Q: What surface does this minibinder cover on its target, bacterial type II pantothenate kinase?

The target sequence is: MIIGIDIGGSTTKIVGFQDNKLLEPLSVEASDPVASASGALGKFINTYGLSINQVKLIRMTGVGASFIHKDILGIPVYKVEEFRALGHGGLYLSGLKRAVIVSMGTGTALVKAHGNCISHIGGTGVGGGTIMGLSKAMLNLTDFDNIISLAESGDLSQVDLSISDISMGDIGNLPPTLTASNFGKMSDKATKNDLLKAVLNMVFQTIGMMAVLAAKVEKDTEIVISGNLITIPQAMRTFNELSKLYKVKFHLPKYARYCTAIGAAISHSEKELNGK

The 68-residue starting binder is: SKVVELYKKINKTTKKYAKKFKFSELIKYIIVSSQLVNMVQIALLAKVTKEEFKEMFKEHIKFAKELL

Co-folded model of the target and the binder:
Amino acid sequence: MIIGIDIGGSTTKIVGFQDNKLLEPLSVEASDPVASASGALGKFINTYGLSINQVKLIRMTGVGASFIHKDILGIPVYKVEEFRALGHGGLYLSGLKRAVIVSMGTGTALVKAHGNCISHIGGTGVGGGTIMGLSKAMLNLTDFDNIISLAESGDLSQVDLSISDISMGDIGNLPPTLTASNFGKMSDKATKNDLLKAVLNMVFQTIGMMAVLAAKVEKDTEIVISGNLITIPQAMRTFNELSKLYKVKFHLPKYARYCTAIGAAISHSEKELNGK
Amino acid sequence: SKVVELYKKINKTTKKYAKKFKFSELIKYIIVSSQLVNMVQIALLAKVTKEEFKEMFKEHIKFAKELL
Repeated sequence: MIIGIDIGGSTTKIVGFQDNKLLEPLSVEASDPVASASGALGKFINTYGLSINQVKLIRMTGVGASFIHKDILGIPVYKVEEFRALGHGGLYLSGLKRAVIVSMGTGTALVKAHGNCISHIGGTGVGGGTIMGLSKAMLNLTDFDNIISLAESGDLSQVDLSISDISMGDIGNLPPTLTASNFGKMSDKATKNDLLKAVLNMVFQTIGMMAVLAAKVEKDTEIVISGNLITIPQAMRTFNELSKLYKVKFHLPKYARYCTAIGAAISHSEKELNGK
Repeated sequence: SKVVELYKKINKTTKKYAKKFKFSELIKYIIVSSQLVNMVQIALLAKVTKEEFKEMFKEHIKFAKELL
């Protein structure tokens, strides 16, 4: 069995391949990187009725991986560069030969993936950290699930300035409801729900447009979305609108939130066997 | 011209918002980032001319100087 671990800032994610079959992925809350990785391994082994000697090796990535030096509980650890893991995981989960892969975590990263060729396109600080930071600063709210739930009932027209608010007539192909300025029409009657919906809209429009532009530069039409923010319903609603406007396709494959952990697990196998 | 006037109204409104909320440097950076995205989206959908794009970009640089 081969294990992939992604030691992220907020979660540690663990995946395993047994007989070339992906077992259901698991995660734990991030803490000390060594404790999080060991705890994730213990949780995985116990959940699937495995013994530790069934684990052949661990492939590890993420910001916390630098704190793991050579093994976990006697199991060899091999480190995988995070952008390579993201790219390989995105192609594996989607079944595509080439795509732009987007990781929406605390911030957002974009890679170009074509077969074994993975390159970092760029990124933005806009992501889960933005949602949490603005929610805290504006509303003193810190519970992620509560923030997302409140945002679902918000009215964006109370907060954002739209094209129709300032347009004197048609301007090219601009949709009338398109946000012209984030937070540009703040109504005195705007509710907490309205503000949170506007935060989510700003985050996902920014990420989505960055992904569209990256795809156009790379002469690609396929975009794979991954990371923790994929669970937010507004993300795919925004990306579906962008797909229509720019003739690209946003893919949300099964297990997309574990994309980087899966990519780590599959990134190197033959040389590890031969190089022993 | 309509595109340039639209962008000037957008930029003025965003500047007012940035002043009102006394945001941290991170939040100011996010506001600048979102305005870059809005500018590009407007340019693509409105088929902005090269001259119009230069003017939009100049206004965005002025805005960014005050936030970054």

A: The site combines helices, including target residues L134, M202, T206 and Y246, with a long stretch of loop running roughly from L161 to D188. It offers hydrophobic side chains, polar groups and exposed backbone. Every structure and every change in binding described here is predicted, not measured.

Q: Each candidate is compared with the best design so far, the parent sequence. What does T13V/I27Y/Q41M/I42F do to the starting binder?

A: Binder T13 is in helix 1 and the others are in helix 2. The starting design cannot be placed reliably on the target, so their contacts are unknown. The candidate ranks worse, and its added hydrophobic surface brings no clear binding mode.

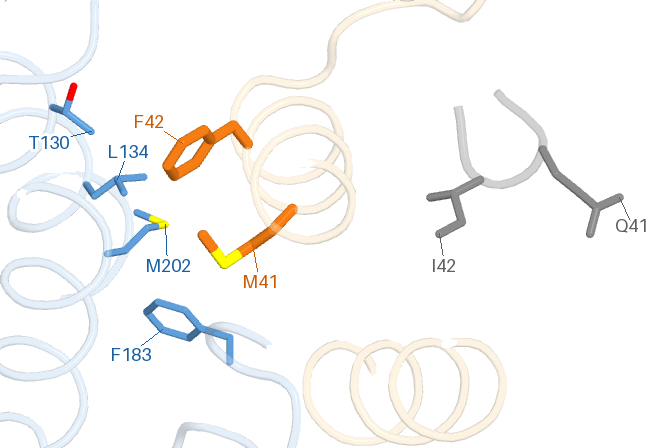
Q41M/I42F near target T130, L134, F183 and M202, with the old binder overlaid on the new pose, old side chains gray, new ones orange and target residues blue. Each close-up shows one of several predicted models, with close polar atoms joined by dashes; the text follows the consensus of the predictions, so the two can differ.

Q: What about K2R/F21Y/I27E/L45A?

A: These change two positions in helix 1 and two in helix 2, none with known partners. The set is predicted to be harmful. Placement stays uncertain, so contacts cannot explain why.

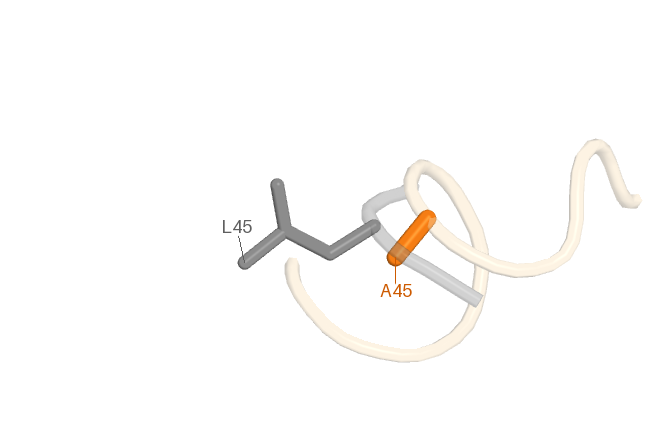
L45A, with the old binder overlaid on the new pose and no target residue near enough to draw.

Q: And T14Q/F21L?

A: Both lie in helix 1, where one lengthens a polar side chain and the other removes an aromatic ring. The pair scores below the parent sequence, again without a trustworthy pose.

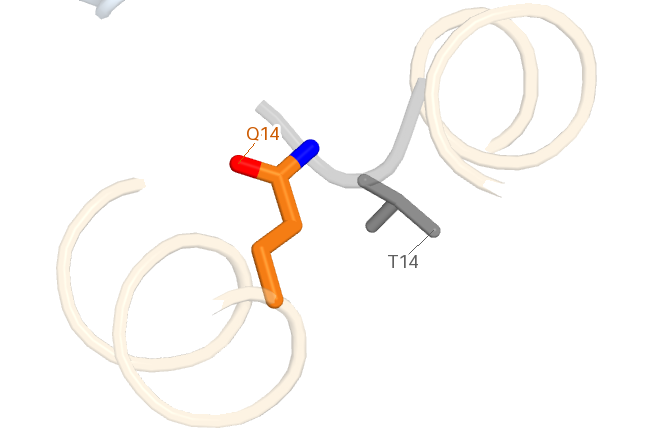
T14Q, with the old binder superposed on the new pose and no target residue in range.

Q: How does I10W/T13N/Y17W/Q41Y fare?

A: It puts two tryptophans and an asparagine on helix 1 and a tyrosine on helix 2. Predicted affinity falls. Large rings can fill hollows, but nothing suggests that these anchor the binder.

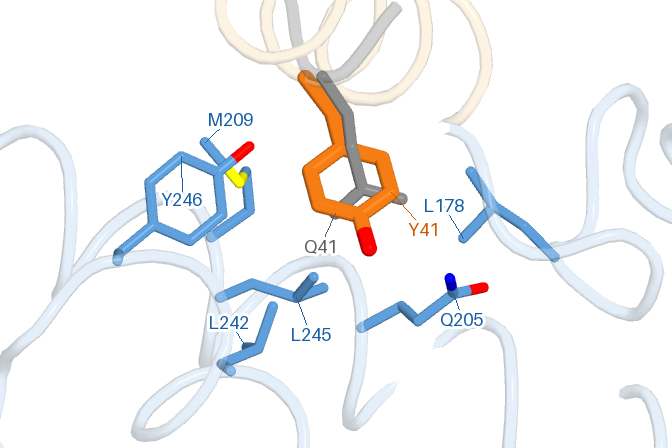
Q41Y among target L178, Q205, M209, L242, L245 and Y246.

Q: What happens with K9I/F21Y/I27W/Q35I?

A: Each of the two helices trades a polar residue for isoleucine and receives a larger aromatic side chain. This is a poorer predicted binder, with no dependable interface to interpret.

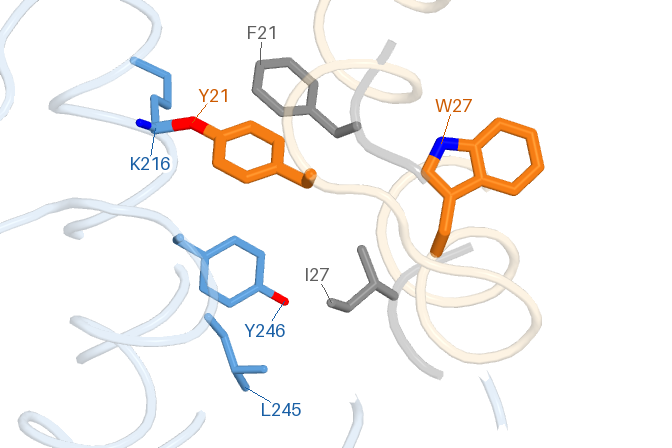
F21Y/I27W near target K216, L245 and Y246, with the old binder overlaid on the new pose.

Q: And K9L/V37S/N38R/L45M?

A: This removes a positive charge from helix 1, adds one to helix 2 and alters two hydrophobic residues there. It ranks worse, and where it sits remains unresolved.

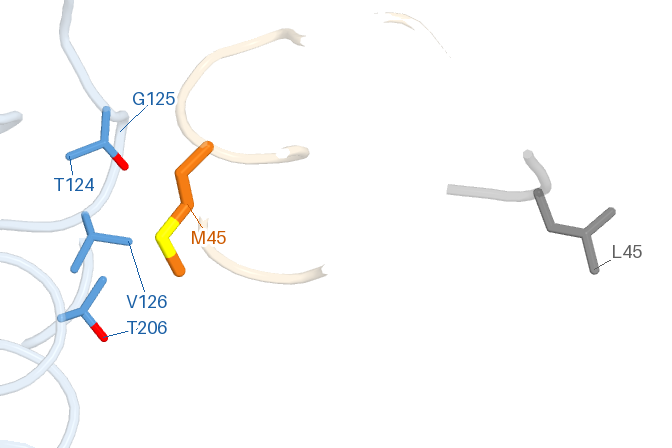
L45M near target T124, G125, V126 and T206, with the old binder superposed on the new pose.

Q: What does K2E/T14V/F23Y/I30V do?

A: It reverses a charge and removes a hydroxyl in helix 1, adds a hydroxyl in the connecting loop and shortens a helix 2 side chain. It scores below the parent sequence, still the starting design. Without a settled pose, the cause is unclear.

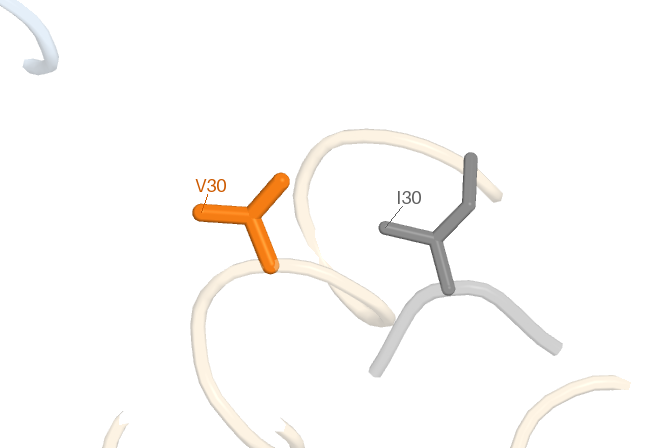
I30V, with the old binder overlaid on the new pose and no target residue close enough to show.

Q: What about S34E/L45A?

A: Both are in helix 2, and neither old residue has assignable contacts. The candidate ranks far better and becomes the parent sequence. It has a well-defined pose: binder E34 rests against target N182 and M202 and hydrogen-bonds to T206, while binder A45 meets target L245 and Y246. The glutamate may supply a polar anchor, but neither edit is tested alone, and L45A also belongs to an earlier losing set.

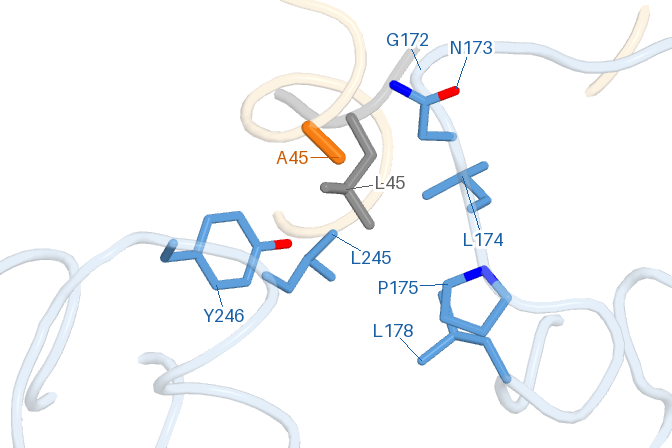
L45A beside target G172, N173, L174, P175, L178, L245 and Y246.

Q: From there, how does T13E/F21S/F23Y/I31L fare?

A: In helix 1, binder T13 touches target L161 and I166, and binder F21 touches S187 and D188. The binder's loop residue F23 lies against target G184 and M186, and its I31, in helix 2, against F183. Predicted affinity falls sharply.

Binder E13 keeps only I166, S21 grazes M186, and L31 leaves F183 to brush S181 and N182. Binder Y23 contacts target M138, M186 and L195 and hydrogen-bonds to the M138 backbone. Binder T14, Y17 and L26 gain contacts, but I30 also loses F183. Uncovering that target ring may be costly, though the edits cannot be separated.

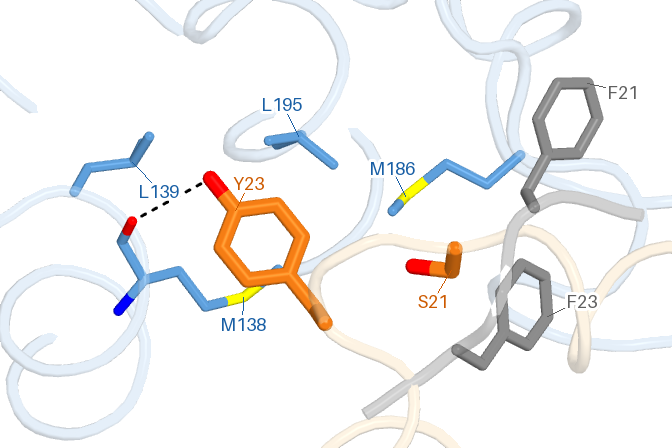
F21S/F23Y near target M138, L139, M186 and L195, with the old binder overlaid on the new pose.

Q: And V3Y/L6M/K9M/F23L?

A: On helix 1, binder V3 and L6 touch target I171, binder L6 and K9 touch target I166, and K9 hydrogen-bonds to that residue's backbone. Binder F23 covers target G184 and M186. The set is predicted to be harmful.

Y3 retains I171, but M6 loses I166, M9 touches it without the hydrogen bond, and L23 keeps only M186. Methionine's side chain cannot donate lysine's bond. These losses plausibly outweigh new contacts from binder F21 to target M186 and binder I27 to target M138.

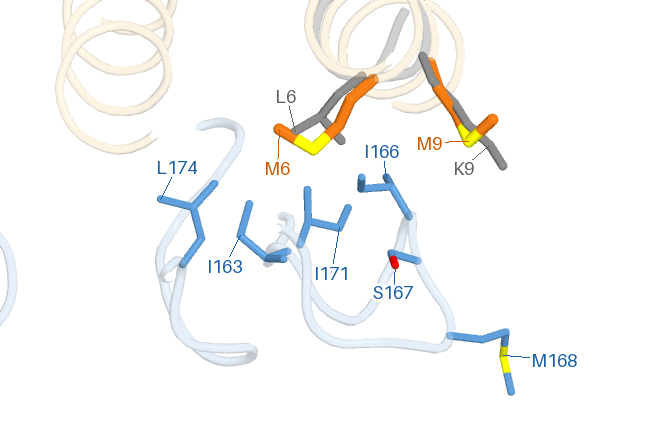
L6M/K9M beside target I163, I166, S167, M168, I171 and L174.

Q: What does K2G/F21M do?

A: In helix 1, binder K2 only grazes target I171, while binder F21 rests on target S187 and D188. The candidate scores far below the parent sequence and can no longer be placed reliably. Glycine may loosen the helix, and methionine may be a poor substitute for the ring, but either edit could be responsible.

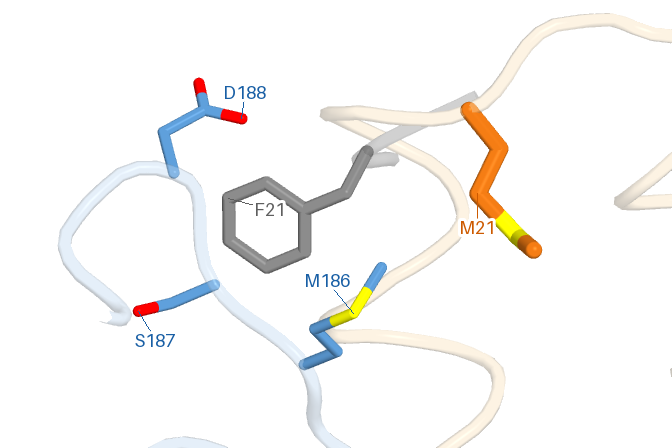
F21M near target M186, S187 and D188, with the variant overlaid on the earlier design's pose.

Q: What about I30V alone?

A: Binder I30, in helix 2, sits against target L134 and F183. The edit is predicted to be harmless, ranking about the same, and is not carried forward. V30 keeps F183 but loses L134. Elsewhere, binder I27 gains target M138, and binder K9 loses its bond to the I166 backbone. A smaller branched side chain seems sufficient, perhaps because it still reaches F183.

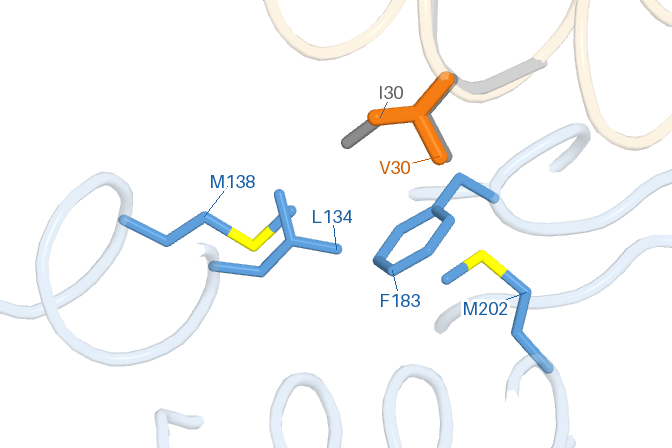
I30V among target L134, M138, F183 and M202.

Q: How does F21R/F23Y/E34S/A45L fare?

A: Binder F21 touches target S187 and D188, and binder F23 touches G184 and M186. The other two edits restore starting residues, replacing E34, which meets target N182, M202 and T206, and A45, which meets L245 and Y246. Predicted affinity rises, and this becomes the parent sequence.

Binder R21 hydrogen-bonds to the backbone of target K185 and M186, and binder Y23 bonds to the M186 backbone while still lying against that residue. Binder S34 keeps N182 and M202, bonding to N182 instead of T206, and binder L45 adds target L174. Binder I30 gains target M202 and N38 gains T179, while hydrogen bonds from binder K9 to target I166 and from the binder's Q41 backbone to target Y246 disappear.

This design differs from the start only by F21R/F23Y, so that pair is helpful without S34E/L45A. Its hydrogen-bond donors probably suit the exposed backbone of the target loop. F23Y also appears in two losing sets, so it may depend on its partners.

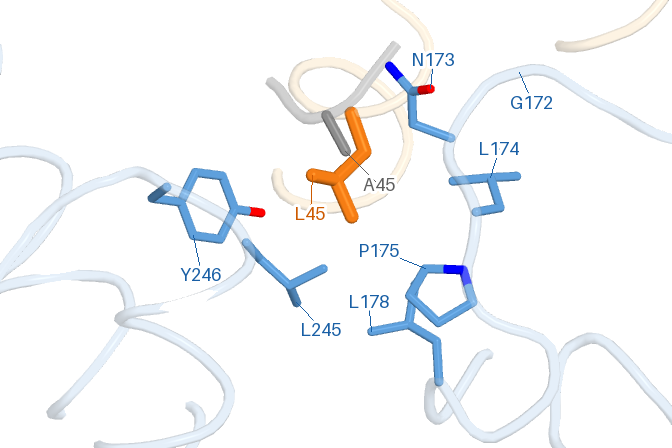
A45L beside target G172, N173, L174, P175, L178, L245 and Y246.

Q: And V37K?

A: Binder V37, in helix 2, contacts target T206 and M209. The candidate is a better predicted binder, and the edit is kept. K37 gives up M209, lies along target Q205 and T206, and hydrogen-bonds to N182 and Q205. Lysine's long chain probably preserves some packing while delivering an amine to the two amides.

Its neighbours adjust as well. Binder Q35 gains a bond to the target A180 backbone, and binder L45 reaches L178. Binder S34 loses its bond to N182, and binder N38 loses its T179 contact and its bond to the A180 backbone.

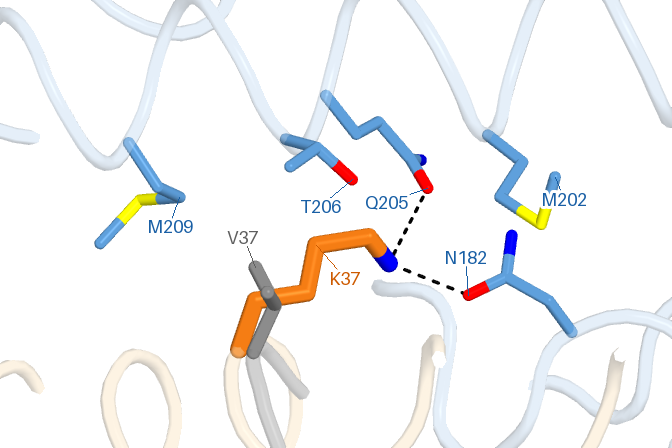
V37K among target N182, M202, Q205, T206 and M209.

Q: Which design is best overall?

A: The one carrying F21R/F23Y/V37K, which ranks far better than the start and has a confidently predicted interface.

Its sequence is: SKVVELYKKINKTTKKYAKKRKYSELIKYIIVSSQLKNMVQIALLAKVTKEEFKEMFKEHIKFAKELL

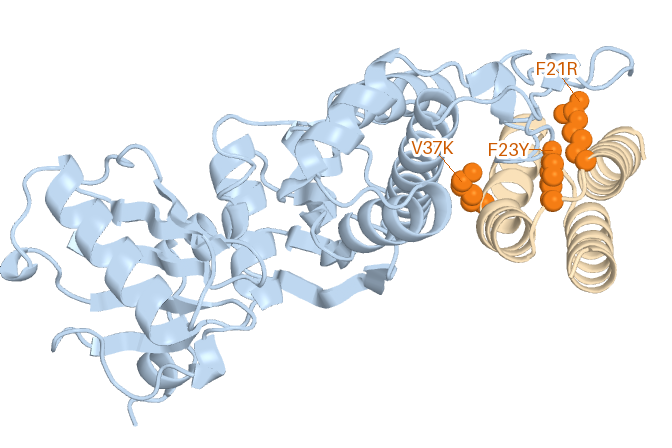
The whole final complex, with the target pale blue, the binder pale orange and the side chains changed by F21R/F23Y/V37K as orange spheres.

Q: What does this target want from a binder?

A: The predictions favor hydrophobic patches joined by well-placed hydrogen bonds. On helix 1, binder L6, K9, I10 and T13 gather around target I166. On helix 2, binder I27, I30 and I31 cover target F183, with valine tolerated at 30, while binder Q41, L44 and L45 surround target Y246.

For the polar contacts, they favor long donors: arginine at binder position 21 together with tyrosine at 23 for the target backbone around M186, and lysine at 37 for target N182 and Q205. Only the lysine's benefit is isolated by a single edit. Binder T14, Q35 and N38 add bonds along target A180 to N182.

They disfavor the sets that pull away from target F183 or I166, or that put serine or methionine at binder position 21, although each includes other edits. Sets that add bulky aromatics to the starting helices also lower predicted affinity.